# Side-chain replacements in a minibinder against a sesame S-protein homolog

The target is an S-protein homolog from Sesamum, and the sequence used may represent one domain of it.

Target sequence: MSPPKFFHTCLPFLLLSVLLQTNPSQQLDCVFTPQFTVRVTNNLPLYTGPLRLHCASKDDDLGFHSISLFGEFKWSFCDRFVGDTLFFCHLWWDARNGTKTKQFDVFKSEWSPRCVSRVCNWAANEDGVYFTGYNPPQQWQKRYNWENEAI

Starting minibinder, 69 residues in three helices: MKKLVKEMGFNEEEIEEMRIWVLTRAIELAIEMKQSGALKGKSDDKIYMQYKKNIKIAFDEYLRLKAEQ

Folding the sequences together gives this model.
Amino acid sequence: MSPPKFFHTCLPFLLLSVLLQTNPSQQLDCVFTPQFTVRVTNNLPLYTGPLRLHCASKDDDLGFHSISLFGEFKWSFCDRFVGDTLFFCHLWWDARNGTKTKQFDVFKSEWSPRCVSRVCNWAANEDGVYFTGYNPPQQWQKRYNWENEAI
Amino acid sequence: MKKLVKEMGFNEEEIEEMRIWVLTRAIELAIEMKQSGALKGKSDDKIYMQYKKNIKIAFDEYLRLKAEQ
């Protein structure tokens, strides 16, 4: 069996086994699709106040939160069976020279395989917003620069 | 989704049977597509989205077959 044919014959079974796994702690509505978790971590410098965030989807407003240094905010959901799941967040924090802000998608069905652990990890660092799909987090990649809040 | 299929009149046992059937059928569709070359060159992102489409196709097929009985 060549690697390509072995990969071809095994890929559907791997997908089936992943989707058939039960996750009873947090997944009550995932009949056909996997559960994902989004985690946002505050890695800002010690001199800053809290990281502020507001996250939502079309159907859910997760509210406003303040995350202390090295703290986190996380939630779990089923990827939508019909249509695309989209969560977006607005992050902001007070830097020495003004408020830094960024609004971006923290989860989309289209790129959900990039959350290889089924955990989409985001971190606010002084120089930008970082992402990794590994859990525990490793191989962080900078995805966004901060923007300055208009006066 | 679980609430939606319960509103259609399926109980817990029937939902699990449906889940197994639908996911199995979606995988069969994916195998056929891979063997035909339809997935060649597609990224993991695109393959996942195609798999979700296959689940929808299989779900609609399941409901159609159920209604015929």

The target site combines a nonpolar loop patch (V31, F32, P34, F81) with a more polar region around D79 and S109 to R114. The starting binder faces these with its N-terminus and helices 2 and 3, and also touches a nonpolar target stretch from P12 to L20. All structures and binding effects described here are predicted by computation, not measured. Each variant is built on the best design so far, the incumbent, and compared with it.

## I27->Y and M49->R

I27->Y with M49->R is expected to hurt greatly. In the incumbent, I27 lies against target P12, L15 and L16, and M49 against target S109 and E110. The variant cannot be placed reliably on the target. Either larger, more polar side chain could be responsible.

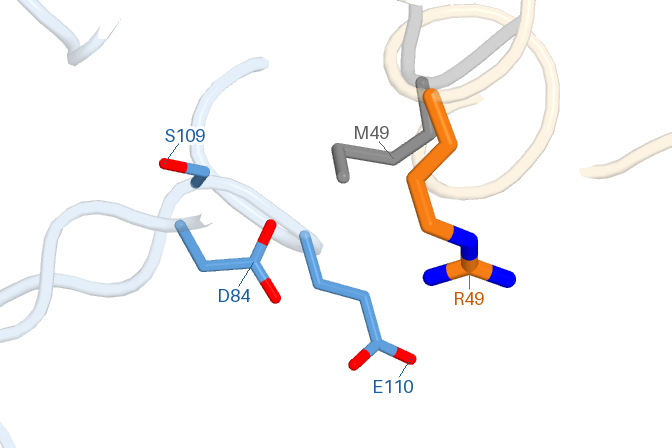
M49->R near target D84, S109 and E110, with the old side chain gray, the new one orange and target residues blue. These views use one predicted model apiece and draw its polar contacts as dashes; some don't hold up in repeat predictions, and the text doesn't count them.

## V5->L and I31->D

V5->L and I31->D are expected to help, and both are carried forward. Valine 5 in helix 1 has no stable target contact, whereas the longer leucine reaches target V31 and F32. Aspartate 31 gives up the contact with target P12, and binder K2 leaves target V31. Better coverage of the nonpolar patch plausibly outweighs these losses, although neither replacement is tested alone.

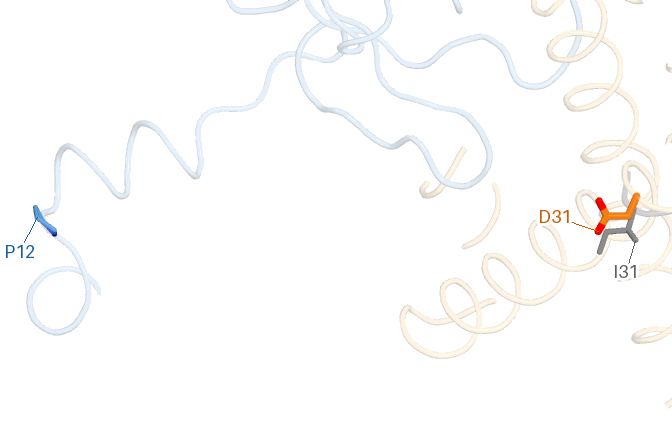
I31->D beside target P12.

## M1->Q and M49->R

The pair M1->Q and M49->R is expected to hurt. Glutamine trades methionine's packing against target F32 for hydrogen bonds to target T33 and the backbone of V31, F32 and D79. Arginine 49 only grazes target E110. The binder shifts, and its K52 gains a salt bridge to target D84 but stops packing against D79. The added polar contacts may not repay the lost packing.

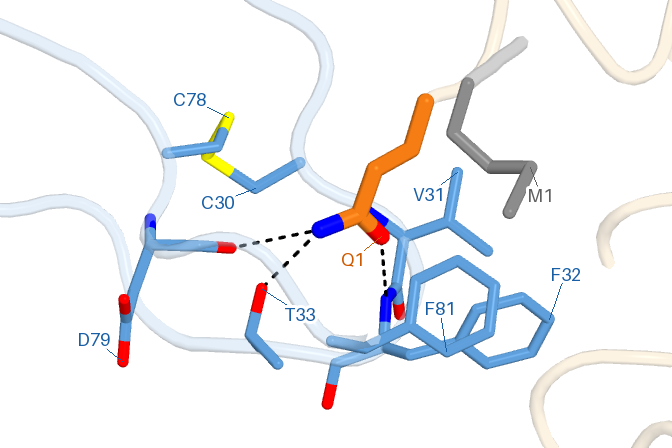
M1->Q among target V31, F32, T33, D79 and F81.

## K3->G and L23->Y

Combining K3->G with L23->Y is expected to hurt. Position 3 loses a backbone hydrogen bond to target D29, and glycine may loosen helix 1. Tyrosine 23 keeps leucine's contact with target F32 and adds a hydrogen bond to its backbone. In the altered pose, however, helix 1 meets target L15, L16 and L19, while binder M1 leaves target V31, F32 and F81.

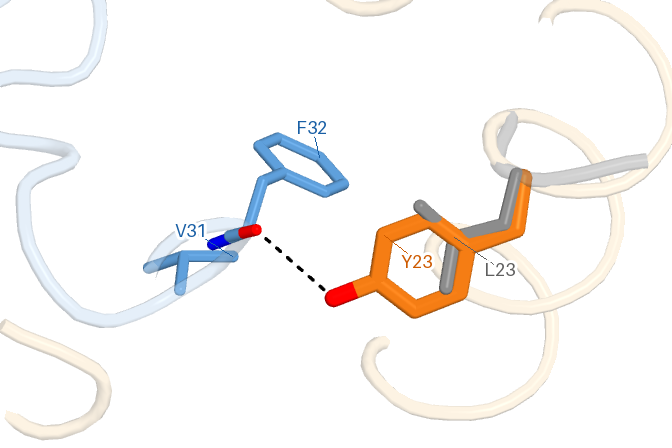
L23->Y next to target V31 and F32.

## D45->L and Y48->Q

D45->L and Y48->Q are expected to hurt severely. In helix 3, D45 forms a salt bridge with target R114, while Y48 rests on target P34 and P113 and hydrogen-bonds to D79. No dependable complex emerges for the variant. Leucine lacks the charge and glutamine lacks a ring to lay against prolines, so either loss may matter.

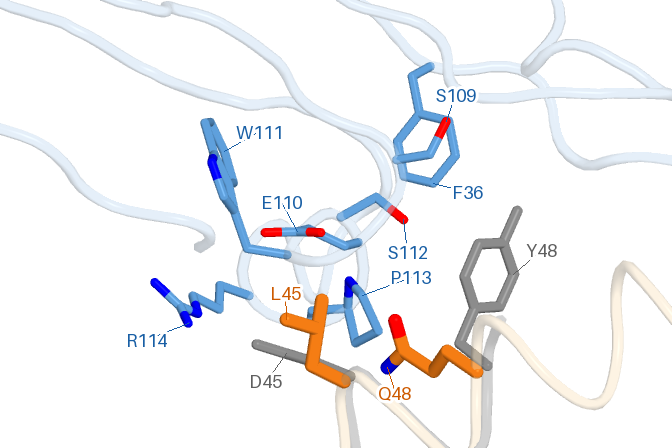
Y48->Q and D45->L with target F36 and S109 to R114.

## M1->F and K52->H

The variant carrying M1->F and K52->H is expected to hurt binding greatly. Phenylalanine touches the same target residues as methionine. Histidine hydrogen-bonds to target D79 and the R80 backbone, but loses lysine's salt bridge to D79 and its bond to the G83 backbone. The binder moves, taking L5 off target F32. A shorter, mostly neutral side chain probably suits this acidic loop poorly.

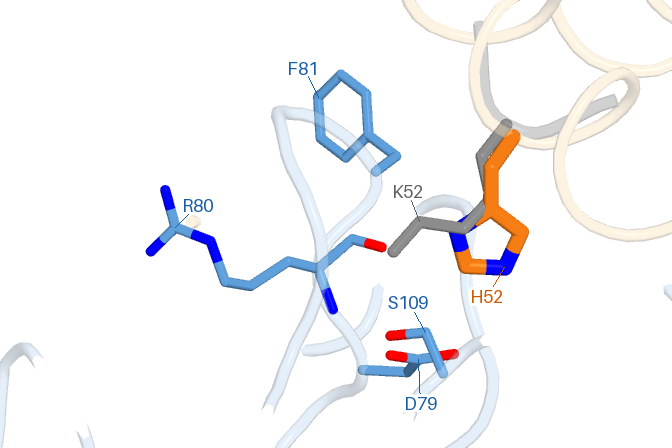
K52->H facing target D79, R80, F81 and S109.

## W21->Y and I55->L

Together, W21->Y and I55->L are expected to help, and the variant becomes the incumbent. Neither aromatic residue at position 21 makes lasting contact with the target. Leucine 55 keeps target F81 but gives up isoleucine's contact with F32 as the pose adjusts. The contacts do not explain the gain, though leucine's greater preference for helices may contribute.

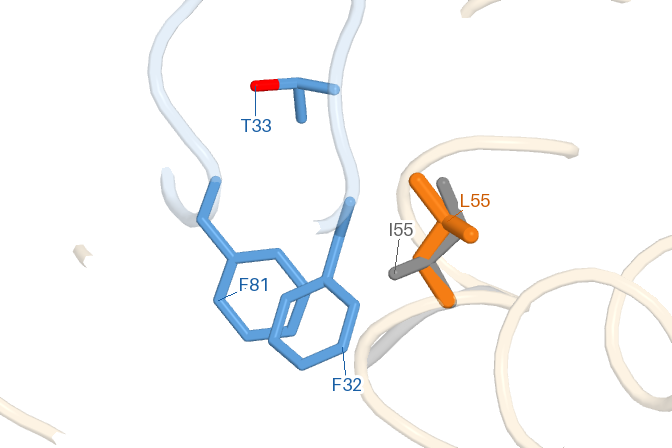
I55->L near target F32, T33 and F81.

## M49->Y and L55->M

M49->Y with L55->M is expected to hurt. Tyrosine 49 leaves target S109 and E110 to contact and hydrogen-bond with D84. Methionine 55 reaches target F32 as well as F81. Meanwhile, binder L5 loses target V31, and binder K52 stops packing against target D79, suggesting that the new contacts cost more useful ones.

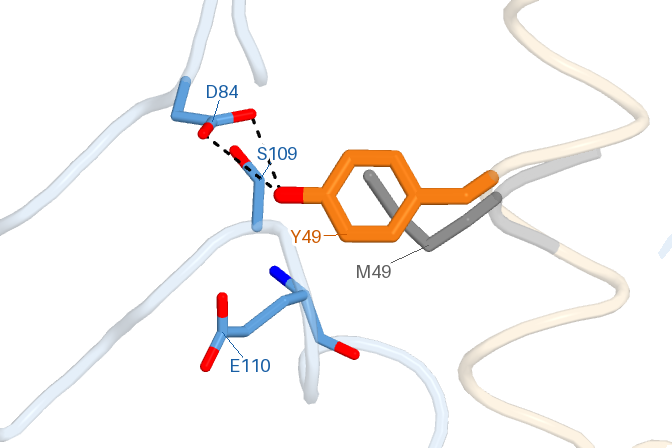
M49->Y beside target D84, S109 and E110.

## I15->T and D45->R

I15->T and D45->R are expected to hurt by a wide margin. Binder I15 only brushes target V31, whereas D45 pairs with target R114. The variant has no reliable pose. Charge reversal is the likelier cause, since it would bring two arginines together, but its effect is not isolated.

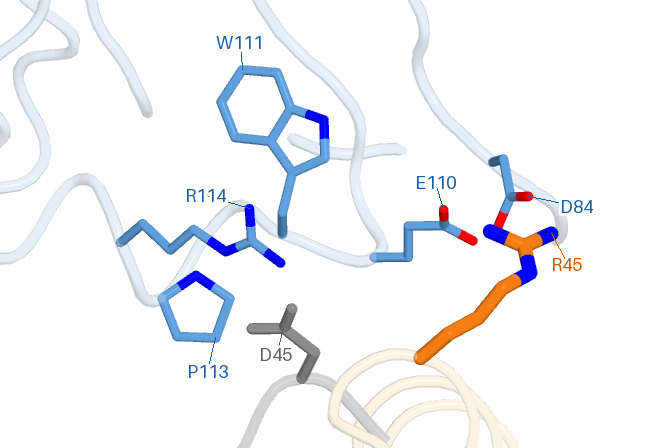
D45->R near target E110, W111, P113 and R114.

## I15->V and F59->A

Making I15->V and F59->A together is expected to hurt. Valine loses a marginal contact with target V31. Binder F59 spans target F32 and F81, but alanine reaches only F81. The binder repositions, and its L5 loses target V31 and F32. Removing the ring probably leaves the nonpolar cluster underfilled.

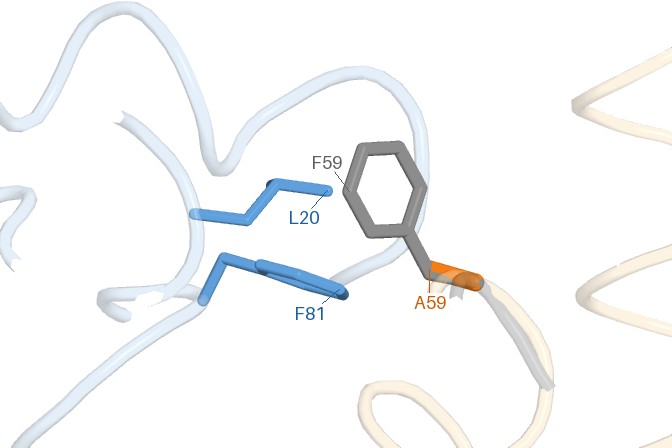
F59->A with target L20 and F81.

## A30->L and D45->E

The pair A30->L and D45->E is expected to help, and both enter the incumbent. Position 30 has no persistent target contact before or after. Glutamate 45 retains the contacts with target E110 and W111 and the salt bridge to R114, and also reaches P113. Binder K2 gains a salt bridge to target D29. The longer acid may contribute, as may an effect of leucine within the binder.

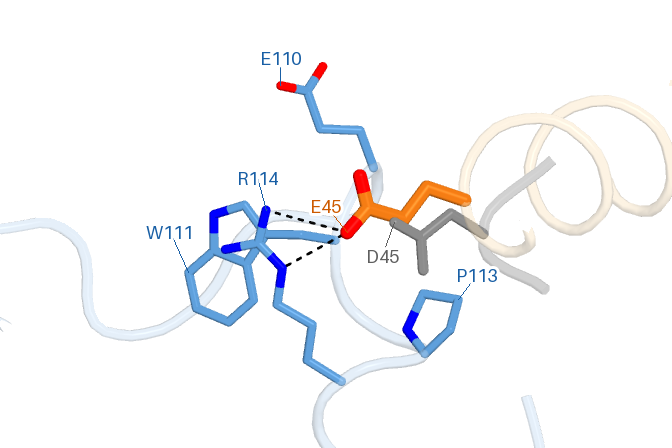
D45->E beside target E110, W111, P113 and R114.

## Y51->L and F59->Y

Y51->L with F59->Y is expected to hurt greatly. Binder Y51 has only a glancing contact with target F32, while F59 lies against both F32 and F81. The variant's placement is uncertain. A hydroxyl at position 59 may be costly to bury, or Y51 may support the binder's fold, and the pair cannot separate these possibilities.

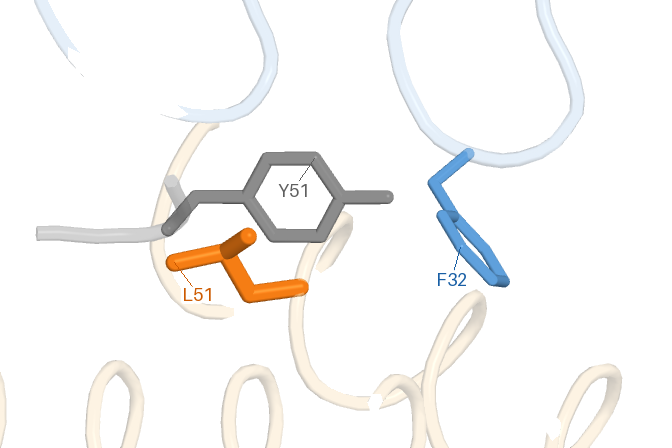
Y51->L near target F32.

## A38->E and E45->D

A38->E and E45->D are expected to make little difference, so the incumbent stays. Loop position 38 engages the target with neither side chain. Aspartate 45 keeps the salt bridge to target R114 but loses P113, and binder K2 loses target D29. This suggests that charge matters more than length at position 45, and cautions against crediting the earlier gain to glutamate alone.

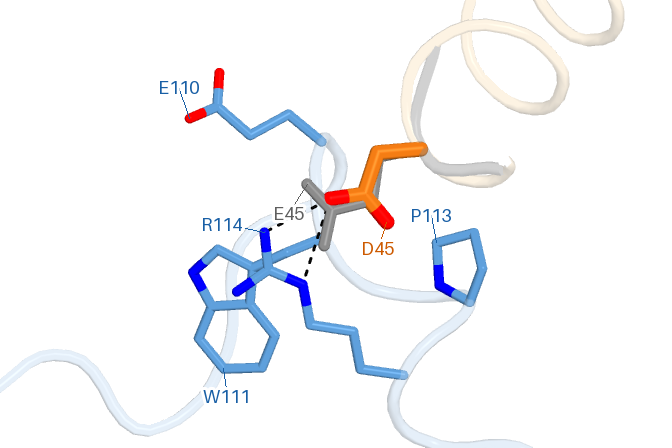
E45->D with target E110, W111, P113 and R114.

## Y21->F and I57->M

The expected effect of Y21->F with I57->M is roughly neutral, and neither is kept. These positions, in helices 2 and 3, have no consistent target contact in either design, which fits their tolerance of conservative replacements.

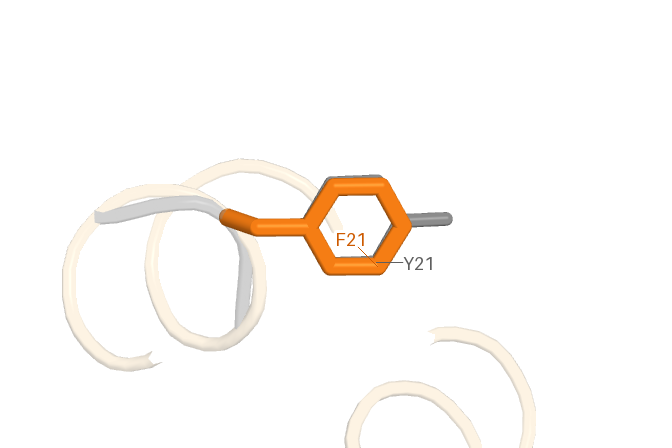
Y21->F, with no target residue near enough to be drawn.

## M49->N and K52->D

M49->N and K52->D are expected to hurt severely. The incumbent's M49 covers target S109 and E110, and its K52 engages target D79 and the backbone of R80 and G83. The variant yields no trustworthy pose. Aspartate would probably repel D79 and cannot donate lysine's hydrogen bonds, while asparagine offers less packing surface than methionine.

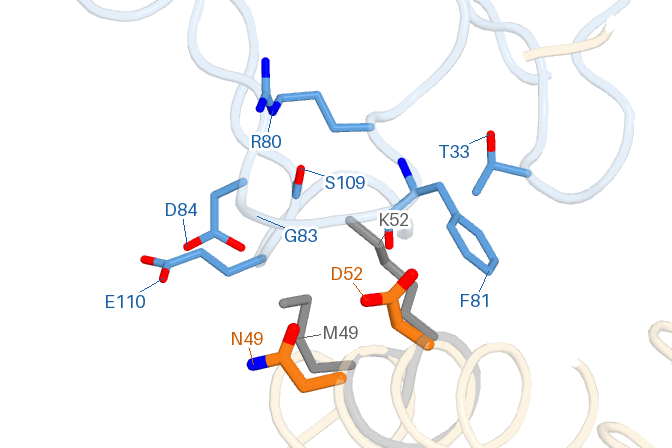
K52->D and M49->N near target R80, G83, D84, S109 and E110.

## L5->W and V22->I

Combining L5->W with V22->I is expected to hurt greatly. Both positions still touch target F32, but the binder shifts. Its M1 and M18 lose F32 while L55 gains it, and its K2 loses the salt bridge to target D29. The added bulk appears to displace other side chains that share this ring.

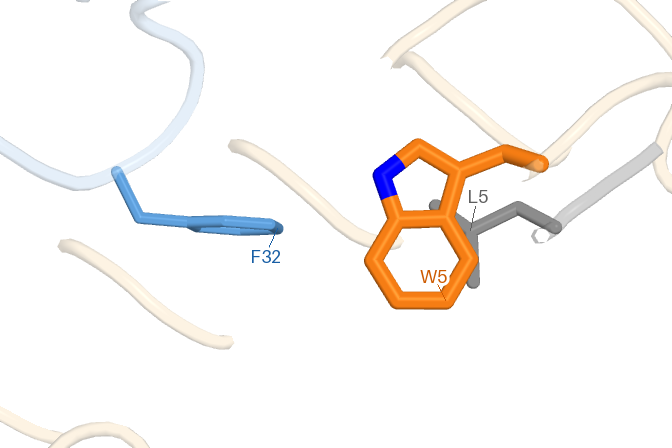
L5->W beside target F32.

## R19->V and K52->E

The pair R19->V and K52->E is expected to hurt by a wide margin. Binder R19 lies against target V31 and hydrogen-bonds to its backbone, a bond that valine's side chain cannot make. Glutamate 52 would put a negative charge where lysine pairs with target D79. Both may contribute, but the variant cannot be positioned with confidence.

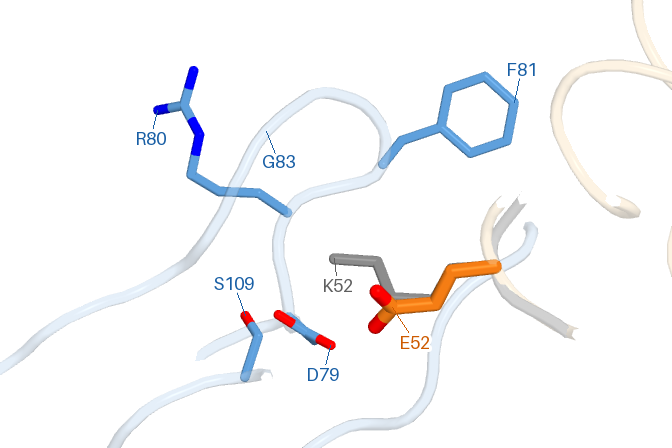
K52->E near target D79, R80, F81, G83 and S109.

## K52->L and L55->T

K52->L with L55->T is expected to hurt severely. Leucine cannot supply lysine's salt bridge or hydrogen bonds to the target's D79 loop, and threonine offers target F81 less nonpolar surface than L55 does. No reliable complex is predicted. Simply avoiding repulsion at position 52 may be insufficient, although threonine could also weaken helix 3.

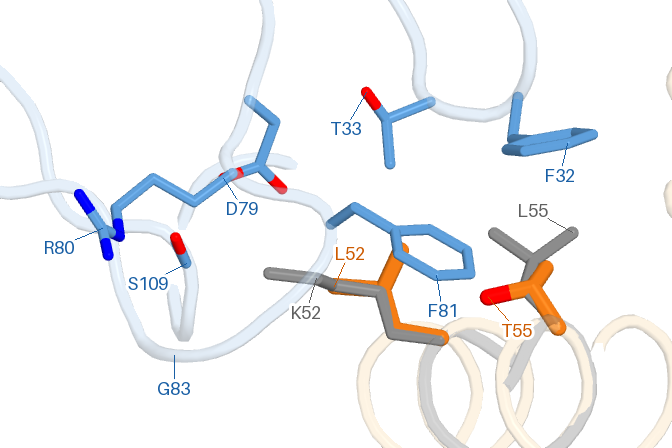
K52->L and L55->T with target F32, D79, R80, F81 and G83.

## K2->R and E45->Y

Together, K2->R and E45->Y are expected to hurt greatly. In the incumbent, K2 and E45 form salt bridges with target D29 and R114, respectively. The variant's pose is unresolved. Arginine preserves the charge at position 2, so exchanging the acid at 45 for a neutral ring is the more plausible cause.

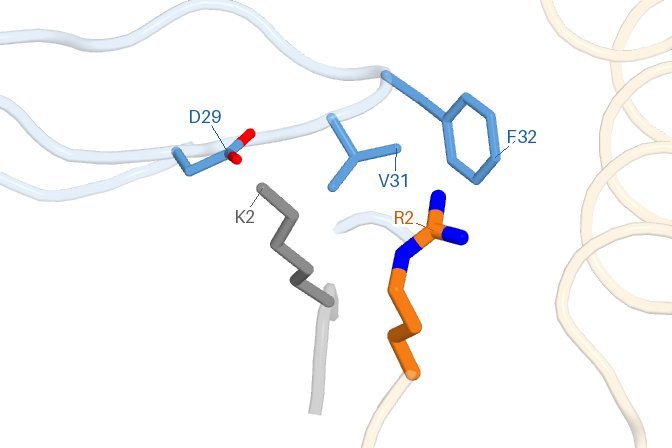
K2->R near target D29, V31 and F32.

## The final design and what the target favors

The best design carries V5->L, W21->Y, A30->L, I31->D, D45->E and I55->L. It is predicted to be far better than the start, and its interface is modelled with confidence.

Final sequence: MKKLLKEMGFNEEEIEEMRIYVLTRAIELLDEMKQSGALKGKSDEKIYMQYKKNLKIAFDEYLRLKAEQ

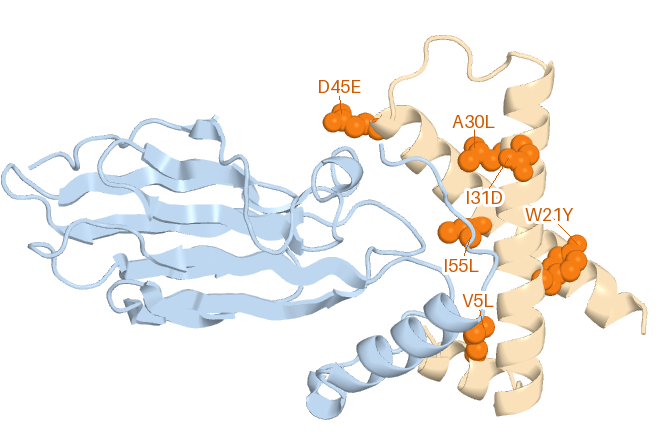
The final complex, with the target pale blue, the binder pale orange and side chains that differ from the start as orange spheres.

The predictions favor two charged anchors on binder helix 3. One is lysine 52, which pairs with target D79 and bonds to the R80 and G83 backbone. The other is glutamate or aspartate at 45, facing target R114. Every variant that replaces this lysine or removes the acid is expected to hurt greatly, though each carries a second replacement. Between the anchors, the preferred design keeps Y48 against target P34 and P113, and a flexible, nonpolar M49 against target S109 and E110.

Around target V31, F32 and F81, the predictions favor closely fitted nonpolar side chains: binder M1, L5, M18, V22, L23, L55 and F59. Binder R19 adds a hydrogen bond to the target backbone, while the salt bridge from K2 appears dispensable. The paired results argue against extra bulk at 5 and 22, added polar groups at 1, 23 and 59, a small residue at 59, and arginine, tyrosine or asparagine at 49. New hydrogen bonds are not expected to help here when they come at the expense of existing packing.